Design review of an antibody Fv against a Capnocytophaga helix-turn-helix domain protein

The target was a helix-turn-helix domain protein from Capnocytophaga: MKFLINIRKKRIEKGFSQEMMALELGISQSAYAKIENGKQKLPTRTLVRIAAILDTSIASLFDENVKDES

The starting Fv, with heavy chain (HC) and light chain (LC) each numbered sequentially, was: VH: EVQLVQSGAEVKKPGASVKVSCKASGYTFTSHYMHWVRQAPGQGLEWIGYIFLRTGQTTYARKFQGRVTMTADTSTSTVYMELSSLRSEDTAVYYCARGEVKLGKVPDYWGQGTLVTVSS VL: DVQVTQSPSSLSASVGDRVTITCRSSQSFLLDFMKLALSWYLHKPGKAPQLLIYETSTRASGVPDRFSGSGSGTDFTLTISSLQPEDFATYYCQQTVSPPFTFGQGTKVEIK

Here is the predicted structure of the unmutated complex.
């Protein structure tokens, strides 16, 4: 899933660990890792929260040619 | 109780700058966003930008890019918005509003507003 | 930029009336992202705006259940099921899908 790759890229760019993402979302690190790796369904509401934690737009997670930087 | 308390009204001349403050209390200041929104007389709400307090990163509406600067002082839980090269059309009430991360950046609590009047 | 357009610009209604305000997005998004990021505010002169609804239909804390929201795609509504005297205000929708986080033009609700 391409948007999962973009989530991982943005997380790494921001220097955020999976553990930190999980803490902010109120889930276990194991649950977050399964979501990011495509082994567990990503609830749509959780997508909104991930975008906010990463300081990126929901739209940019689906754009192949992300130039920025939001 | 979440509270956002803004600085008092300002009167400025064209070409000057204004710096409005917004002091936050009742929540973990560094975990959230702070938006700035204005309303000119007889007009609707206009989004100016935000600062993400976790990182200090800012995002501004294109129309304000180059004239607006948002900063924060975490020791006082205060956000500042500075608008430069003021014109009469910048006369407005300026609001700060918290962007709760769990709500996906949505402005949830708002300051009382600061009237900035630009007149010659 | 994503624009959101409200209608009507103003309306007059009596206490007890059902009131509906619409907000239309200039764009649709994959996976209905606008539905995840459409919010409604109440704004009275001299007071701060108040968040009423976020994520299209979720009431903010302390908001009476006479306020409800619905919609998907590009078309969204705020409904006040039984208008009260304190509901005289201007209402705004806002999108937070993509910066700039634009507001609608506002709808002024006047009570007869």
């Amino acid at each position: 899933m391409k948007f999962l790759i973009n989530i991982r890229k943005k997380r790494i760019e921001k220097g955020f660990s999976q553990e930190m993402m999980a803490l902010e979302l109120g889930i276990s690190q194991s649950a977050y890792a399964k979501i990011e790796n495509g082994k567990q369904k990503l609830p749509t509401r959780t997508l909104v929260r991930i975008a906010a934690i990463l300081d990126t737009s929901i739209a940019s997670l689906f754009d192949e040619n992300v130039k920025d930087e939001s | 109780e979440v509270q956002l308390v803004q600085s008092g009204a300002e009167v400025k001349k064209p070409g000057a700058s204004v710096k409005v403050s917004c002091k936050a209390s009742g929540y973990t200041f560094t975990s959230h966003y702070m938006h700035w929104v204005r309303q000119a007389p007889g007009q609707g709400l206009e989004w100016i930008g935000y600062i993400f307090l976790r990182t200090g990163q800012t995002t501004y509406a294109r129309k304000f890019q180059g004239r607006v600067t948002m900063t924060a002082d975490t020791s006082t839980s205060t956000v500042y918005m500075e608008l430069s090269s003021l014109r009469s059309e910048d006369t407005a009430v300026y609001y700060c509003a918290r962007g709760e991360v769990k709500l996906g950046k949505v402005p949830d609590y708002w300051g009382q507003g600061t009237l900035v009047t630009v007149s010659s | 930029d994503v624009q959101v357009t409200q209608s009507p610009s103003s309306l007059s209604a009596s206490v007890g009336d059902r009131v509906t305000i619409t907000c239309r997005s200039s764009q649709s998004f994959l996976l209905d992202f606008m539905k995840l990021a459409l919010s409604w505010y109440l704004h009275k002169p001299g007071k701060a705006p108040q968040l009423l609804i976020y994520e299209t239909s979720t009431r903010a804390s302390g908001v009476p259940d006479r306020f409800s929201g619905s919609g998907s795609g590009t078309d969204f509504t705020l409904t006040i099921s039984s208008l009260q005297p304190e509901d005289f205000a201007t209402y705004y929708c806002q999108q937070t899908v993509s910066p700039p986080f634009t507001f609608g033009q506002g709808t002024k609700v006047e009570i007869k």

All structures and binding effects described here were computed, not measured.

Step 1 tested HC T59H, and the predicted verdict was neutral. In CDR-H2, threonine had only grazed target S70, and histidine did no more against target D55. The starting design remained the template.

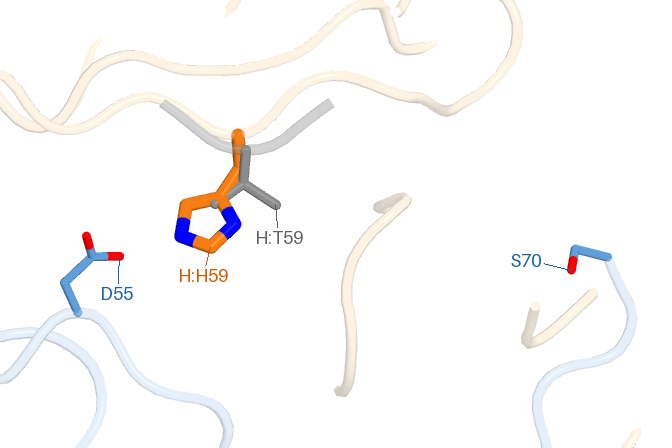
HC T59H is shown with the old side chain in gray, the new one in orange, and target D55 and S70 in blue. Throughout, dashed lines are the polar contacts of just the one model drawn; some don't hold up in repeat predictions, and the text doesn't count them.

In step 2, the LC F33I variant had improved predicted binding. The CDR-L1 phenylalanine had lain against target L47, I58 and F62, whereas isoleucine met I58, A59 and F62. LC V97 gained packing and a backbone hydrogen bond with target A59, while HC K102 lost its bond to target R49. The smaller side chain may have let the light chain settle better on this hydrophobic patch. The edit entered the template.

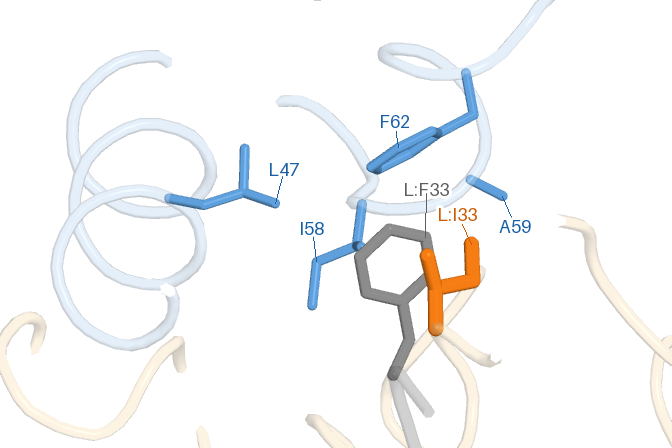
LC F33I is shown with target L47, I58, A59 and F62.

With LC P99Y present in step 3, the binder's hold was predicted to tighten greatly. Proline in CDR-L3 had scarcely reached target S57, while tyrosine rested on both T56 and S57. Covering this target loop apparently outweighed the loss of the HC Y33 hydrogen bond and HC K105 salt bridge to target D55. The edit was carried forward.

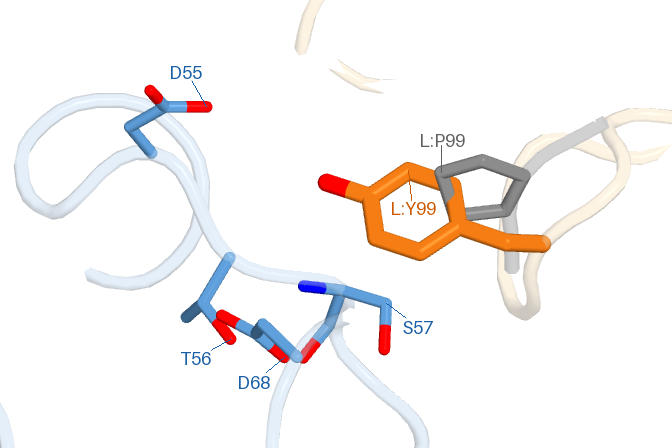
LC P99Y is shown with target D55, T56, S57 and D68.

The form with HC Y33I and HC V101A, in step 4, was predicted to grip far less tightly. In CDR-H1, tyrosine had hydrogen-bonded to the backbone of target A52 and leaned on D55, but isoleucine found no stable contact. In CDR-H3, valine had sat against target A52 and I53, while alanine only brushed R49 and A52. Both edits removed contacts, so neither could be singled out, and neither was kept.

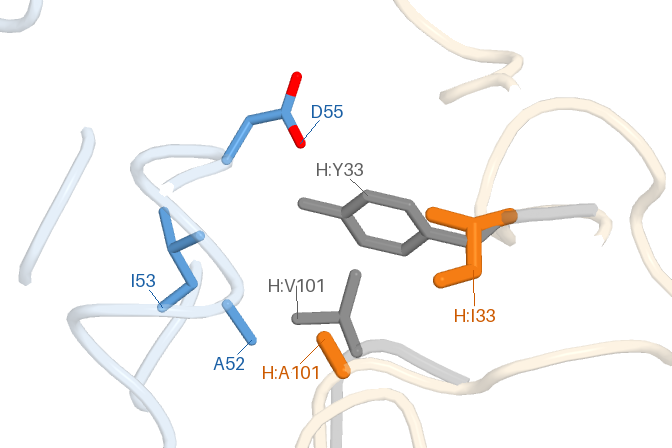
HC Y33I and HC V101A are shown with target A52, I53 and D55.

Step 5 tested HC T59V with LC L30I, and the verdict was a predicted loss. HC position 59 stayed peripheral, and LC position 30, in CDR-L1, met target F62 with either side chain. LC Y99 came away from target T56, although HC K105 regained its salt bridge with target D55. These changes did not clearly explain the result, and the template stood.

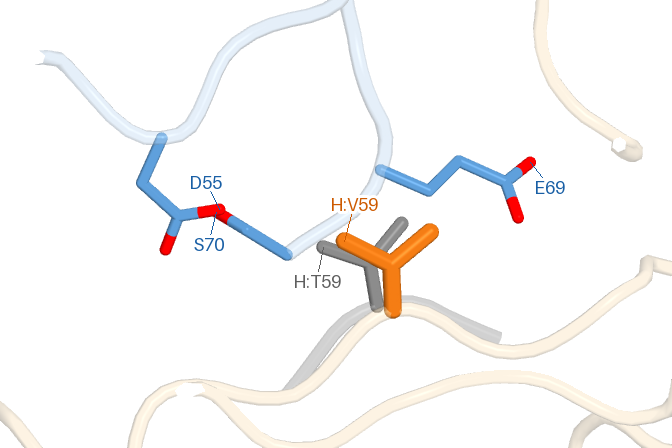
HC T59V is shown with target D55, E69 and S70.

In step 6, the variant with LC A37V and LC S98M had improved computed binding. Alanine in CDR-L1 had hardly touched target I58, whereas valine fitted against V48. Serine in CDR-L3 had skimmed target S57 and A59, whereas methionine lay on A59 and V66. LC F29 also gained contact with target F62. Added nonpolar contact probably helped, though the edits' shares were not separated. Both entered the template.

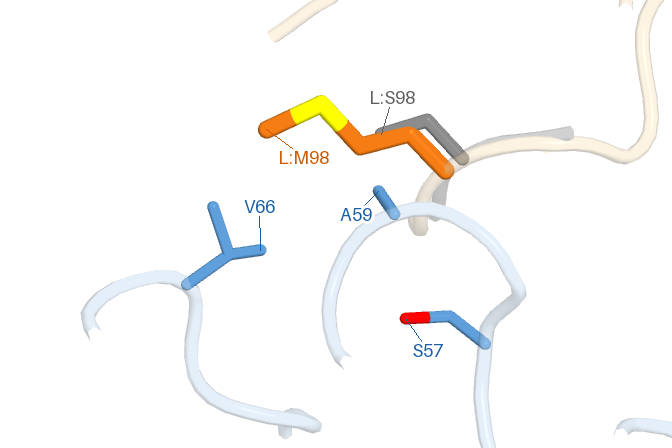
LC S98M is shown with target S57, A59 and V66.

With HC K105N present in step 7, the hold was predicted to loosen sharply. The CDR-H3 lysine had lain along target A52 and hydrogen-bonded to the backbone of T56. The shorter asparagine lost that bond and only grazed target A52. The binder shifted, and although HC Q57 gained a bond to target K14, LC F29 and L30 left target F62. The edit was dropped.

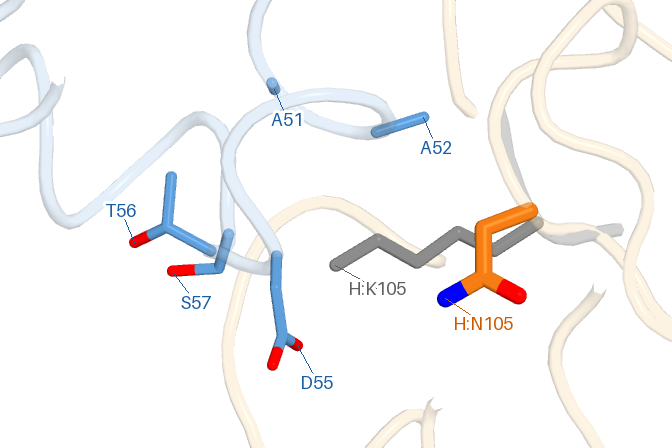
HC K105N is shown with target A51, A52, D55, T56 and S57.

The form with HC K105M and LC V97W, in step 8, had a far weaker predicted grip. Methionine preserved the packing on target A52 but could not donate lysine's hydrogen bond. Tryptophan in CDR-L3 retained the backbone bonds to target I58 and A59 and added packing on A59, yet LC L31 lost target F3 and F62. Either edit could have contributed, and the template was unchanged.

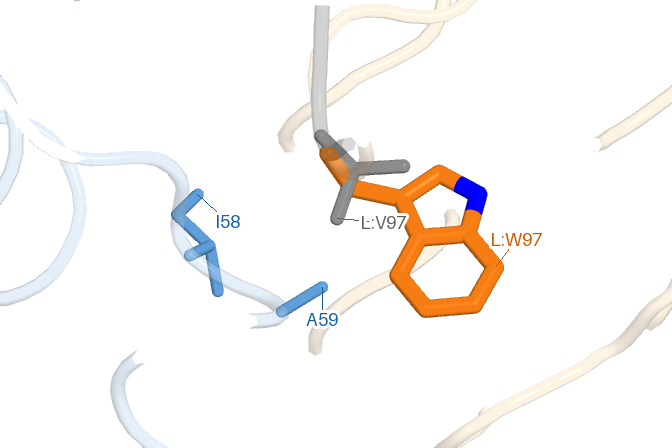
LC V97W is shown with target I58 and A59.

Step 9 tested LC L36W, and the computed verdict was neutral. Leucine in CDR-L1 had covered target T44, R45 and V48, and tryptophan held on to T44 and R45. The site seemed to accept a larger hydrophobic group without benefiting from it, so leucine stayed.

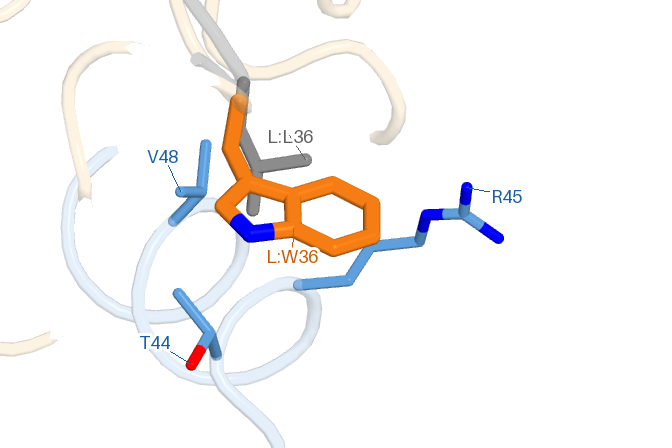
LC L36W is shown with target T44, R45 and V48.

In step 10, the variant with HC Y33T and LC E55Q had severely impaired predicted binding. Threonine preserved none of tyrosine's contacts with target A52 and D55. In CDR-L2, neutral glutamine gave up glutamate's salt bridge to target R45 and made no lasting contact instead. Both losses plausibly mattered, in unknown proportion, and the pair was set aside.

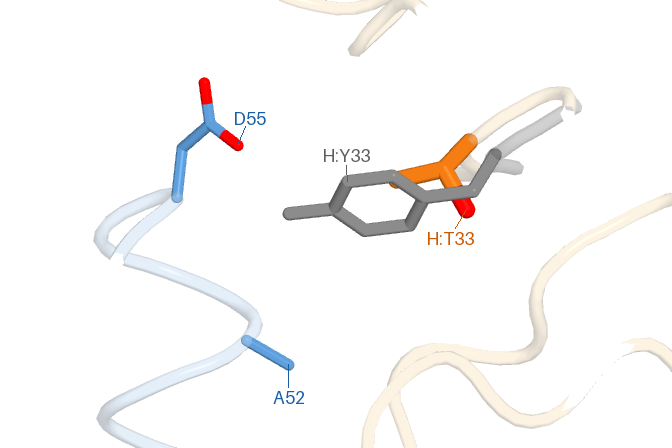
HC Y33T is shown with target A52 and D55.

With LC F29Y present in step 11, the hold was expected to loosen. Phenylalanine in CDR-L1 had rested on target F62, while tyrosine had no settled partner. LC L31 also lost target F3 and F62, and LC I33 lost target V48. The added hydroxyl may have disturbed this nonpolar cluster. The template kept phenylalanine.

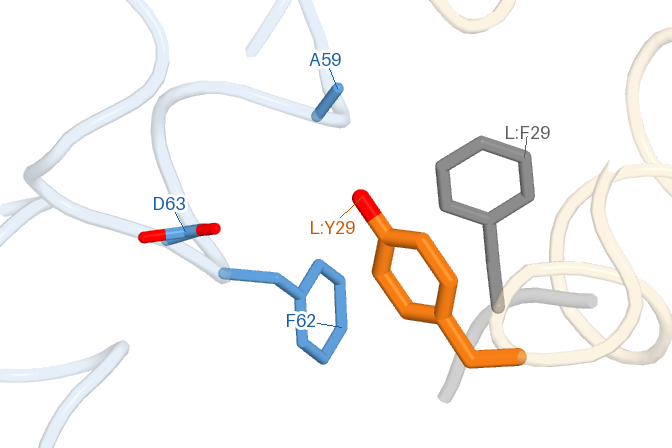
LC F29Y is shown with target A59, F62 and D63.

The form with HC F52Y and LC I33F, in step 12, was modelled as gripping far less tightly. Tyrosine in CDR-H2 stayed on target D55 and added packing and a hydrogen bond at I53. LC I33 by then touched target T44, V48, I58 and F62, and phenylalanine added L47. However, LC F29 and L31 both left target F62. Bulk at LC position 33 may have displaced its neighbours, consistent with step 2, but HC F52Y was never tested alone. Neither edit was kept.

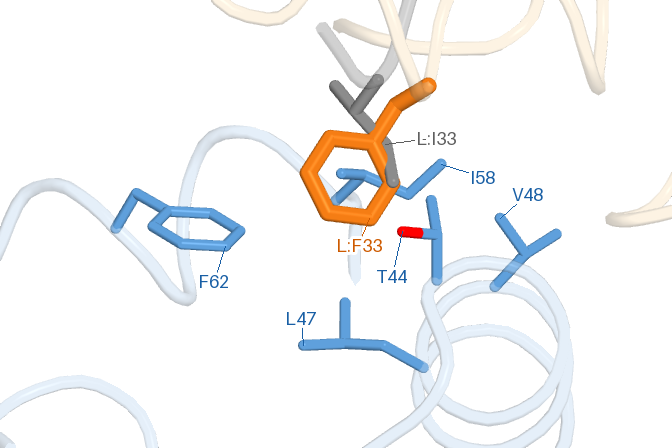
LC I33F is shown with target T44, L47, V48, I58 and F62.

Step 13 tested LC L36K, and the verdict was a large predicted loss. Leucine's packing against target T44, R45 and V48 dwindled to a faint touch on V48, and LC L31 lost target F62. Since tryptophan had been tolerated, the likely problem was a positive charge on a nonpolar patch beside target R45. Leucine remained.

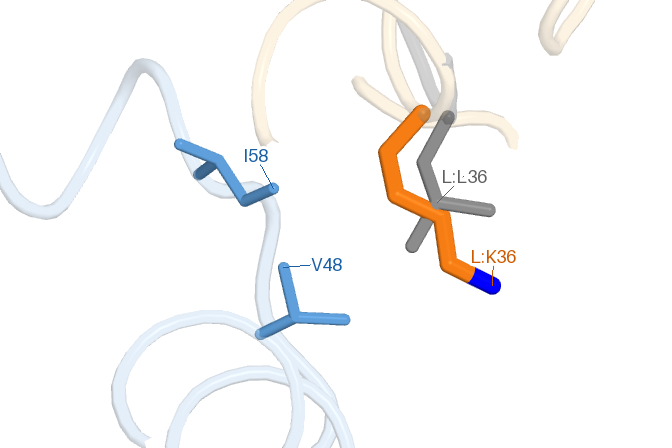
LC L36K is shown with target V48 and I58, with the old binder laid onto the new pose.

In step 14, the HC K105Y variant had greatly impaired computed binding. Tyrosine lay against target I58, abandoning lysine's contact with A52 and its bond to the T56 backbone. LC F29 and I33 lost contacts too. Every replacement for this lysine had lacked that bond, suggesting that its reach and donor tip helped seat the binder. The template kept lysine.

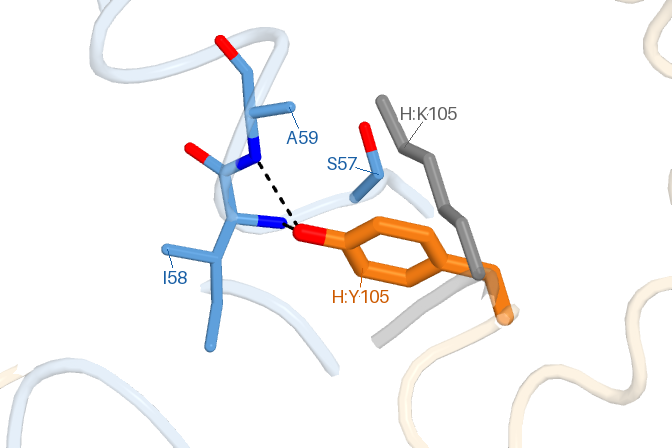
HC K105Y is shown with target S57, I58 and A59, with the old binder laid onto the new pose.

With LC V97Y present in step 15, the hold was predicted to loosen. Like tryptophan, tyrosine preserved valine's backbone bonds to target I58 and A59 and added packing on A59. Meanwhile LC F29, L31 and I33 lost target F62, F3 and T44, respectively. A large ring here seemed to come at the expense of CDR-L1, and valine stayed.

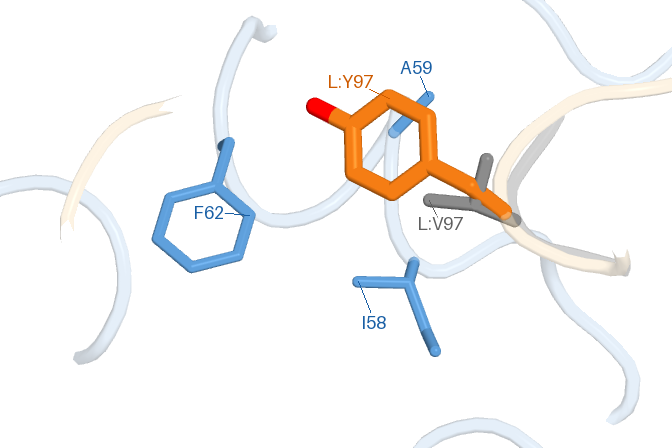
LC V97Y is shown with target I58, A59 and F62.

The HC F52I form, in step 16, was predicted to grip less tightly. Isoleucine still met target D55, and HC R54 and Q57 gained polar contacts with it. However, HC Y33 lost target A52 and D55, and HC Y50 lost its bond to target D55. The phenylalanine ring may have helped position those tyrosines. The edit was not adopted.

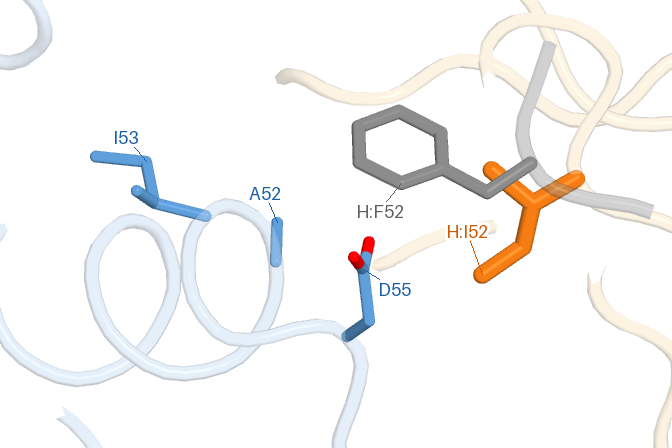
HC F52I is shown with target A52, I53 and D55.

The best design was the template from step 6, carrying LC F33I, A37V, S98M and P99Y. It had a confidently modelled interface and far better predicted binding than the start.

Its sequence was: VH: EVQLVQSGAEVKKPGASVKVSCKASGYTFTSHYMHWVRQAPGQGLEWIGYIFLRTGQTTYARKFQGRVTMTADTSTSTVYMELSSLRSEDTAVYYCARGEVKLGKVPDYWGQGTLVTVSS VL: DVQVTQSPSSLSASVGDRVTITCRSSQSFLLDIMKLVLSWYLHKPGKAPQLLIYETSTRASGVPDRFSGSGSGTDFTLTISSLQPEDFATYYCQQTVMYPFTFGQGTKVEIK

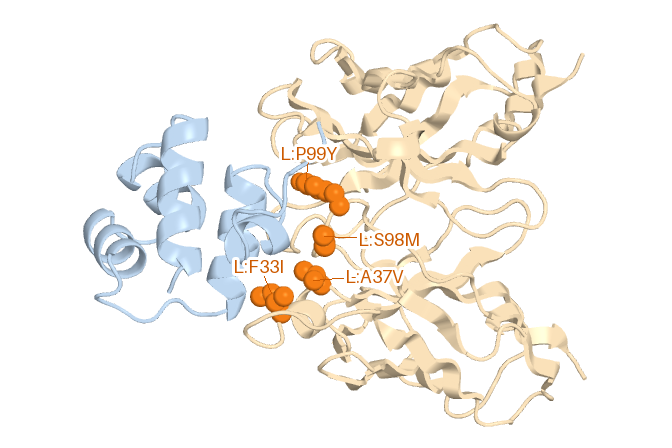
The whole final complex is shown with the target in pale blue, the binder in pale orange, and side chains that differ from the start as orange spheres.

The predictions favored a hydrophobic CDR-L1 spread over target F3, T44, V48, I58 and F62. That meant phenylalanine at LC 29, leucines at LC 30 and 31, isoleucine at LC 33, and leucine or tryptophan at LC 36. In CDR-L3, they favored a compact LC V97, with its backbone bonded to target I58 and A59, and above all LC Y99 over target T56 and S57. LC V37 and M98 helped as a pair.

On the heavy chain, the predictions favored HC K105 reaching the backbone of target T56, and the aromatic HC Y33, Y50 and F52 around target D55. HC V101 covered target A52, while salt bridges joined LC E55 to target R45, HC R54 to target E24, and HC R62 to target E69. Of these positions, only HC 52 and 105 were tested alone. The predictions disfavored replacing HC K105, removing the ring at HC 52, and placing lysine at LC 36, tyrosine at LC 29 or aromatic bulk at LC 33 or 97. Extra contacts at an edited residue tended not to pay when CDR-L1 lost its packing around target F62.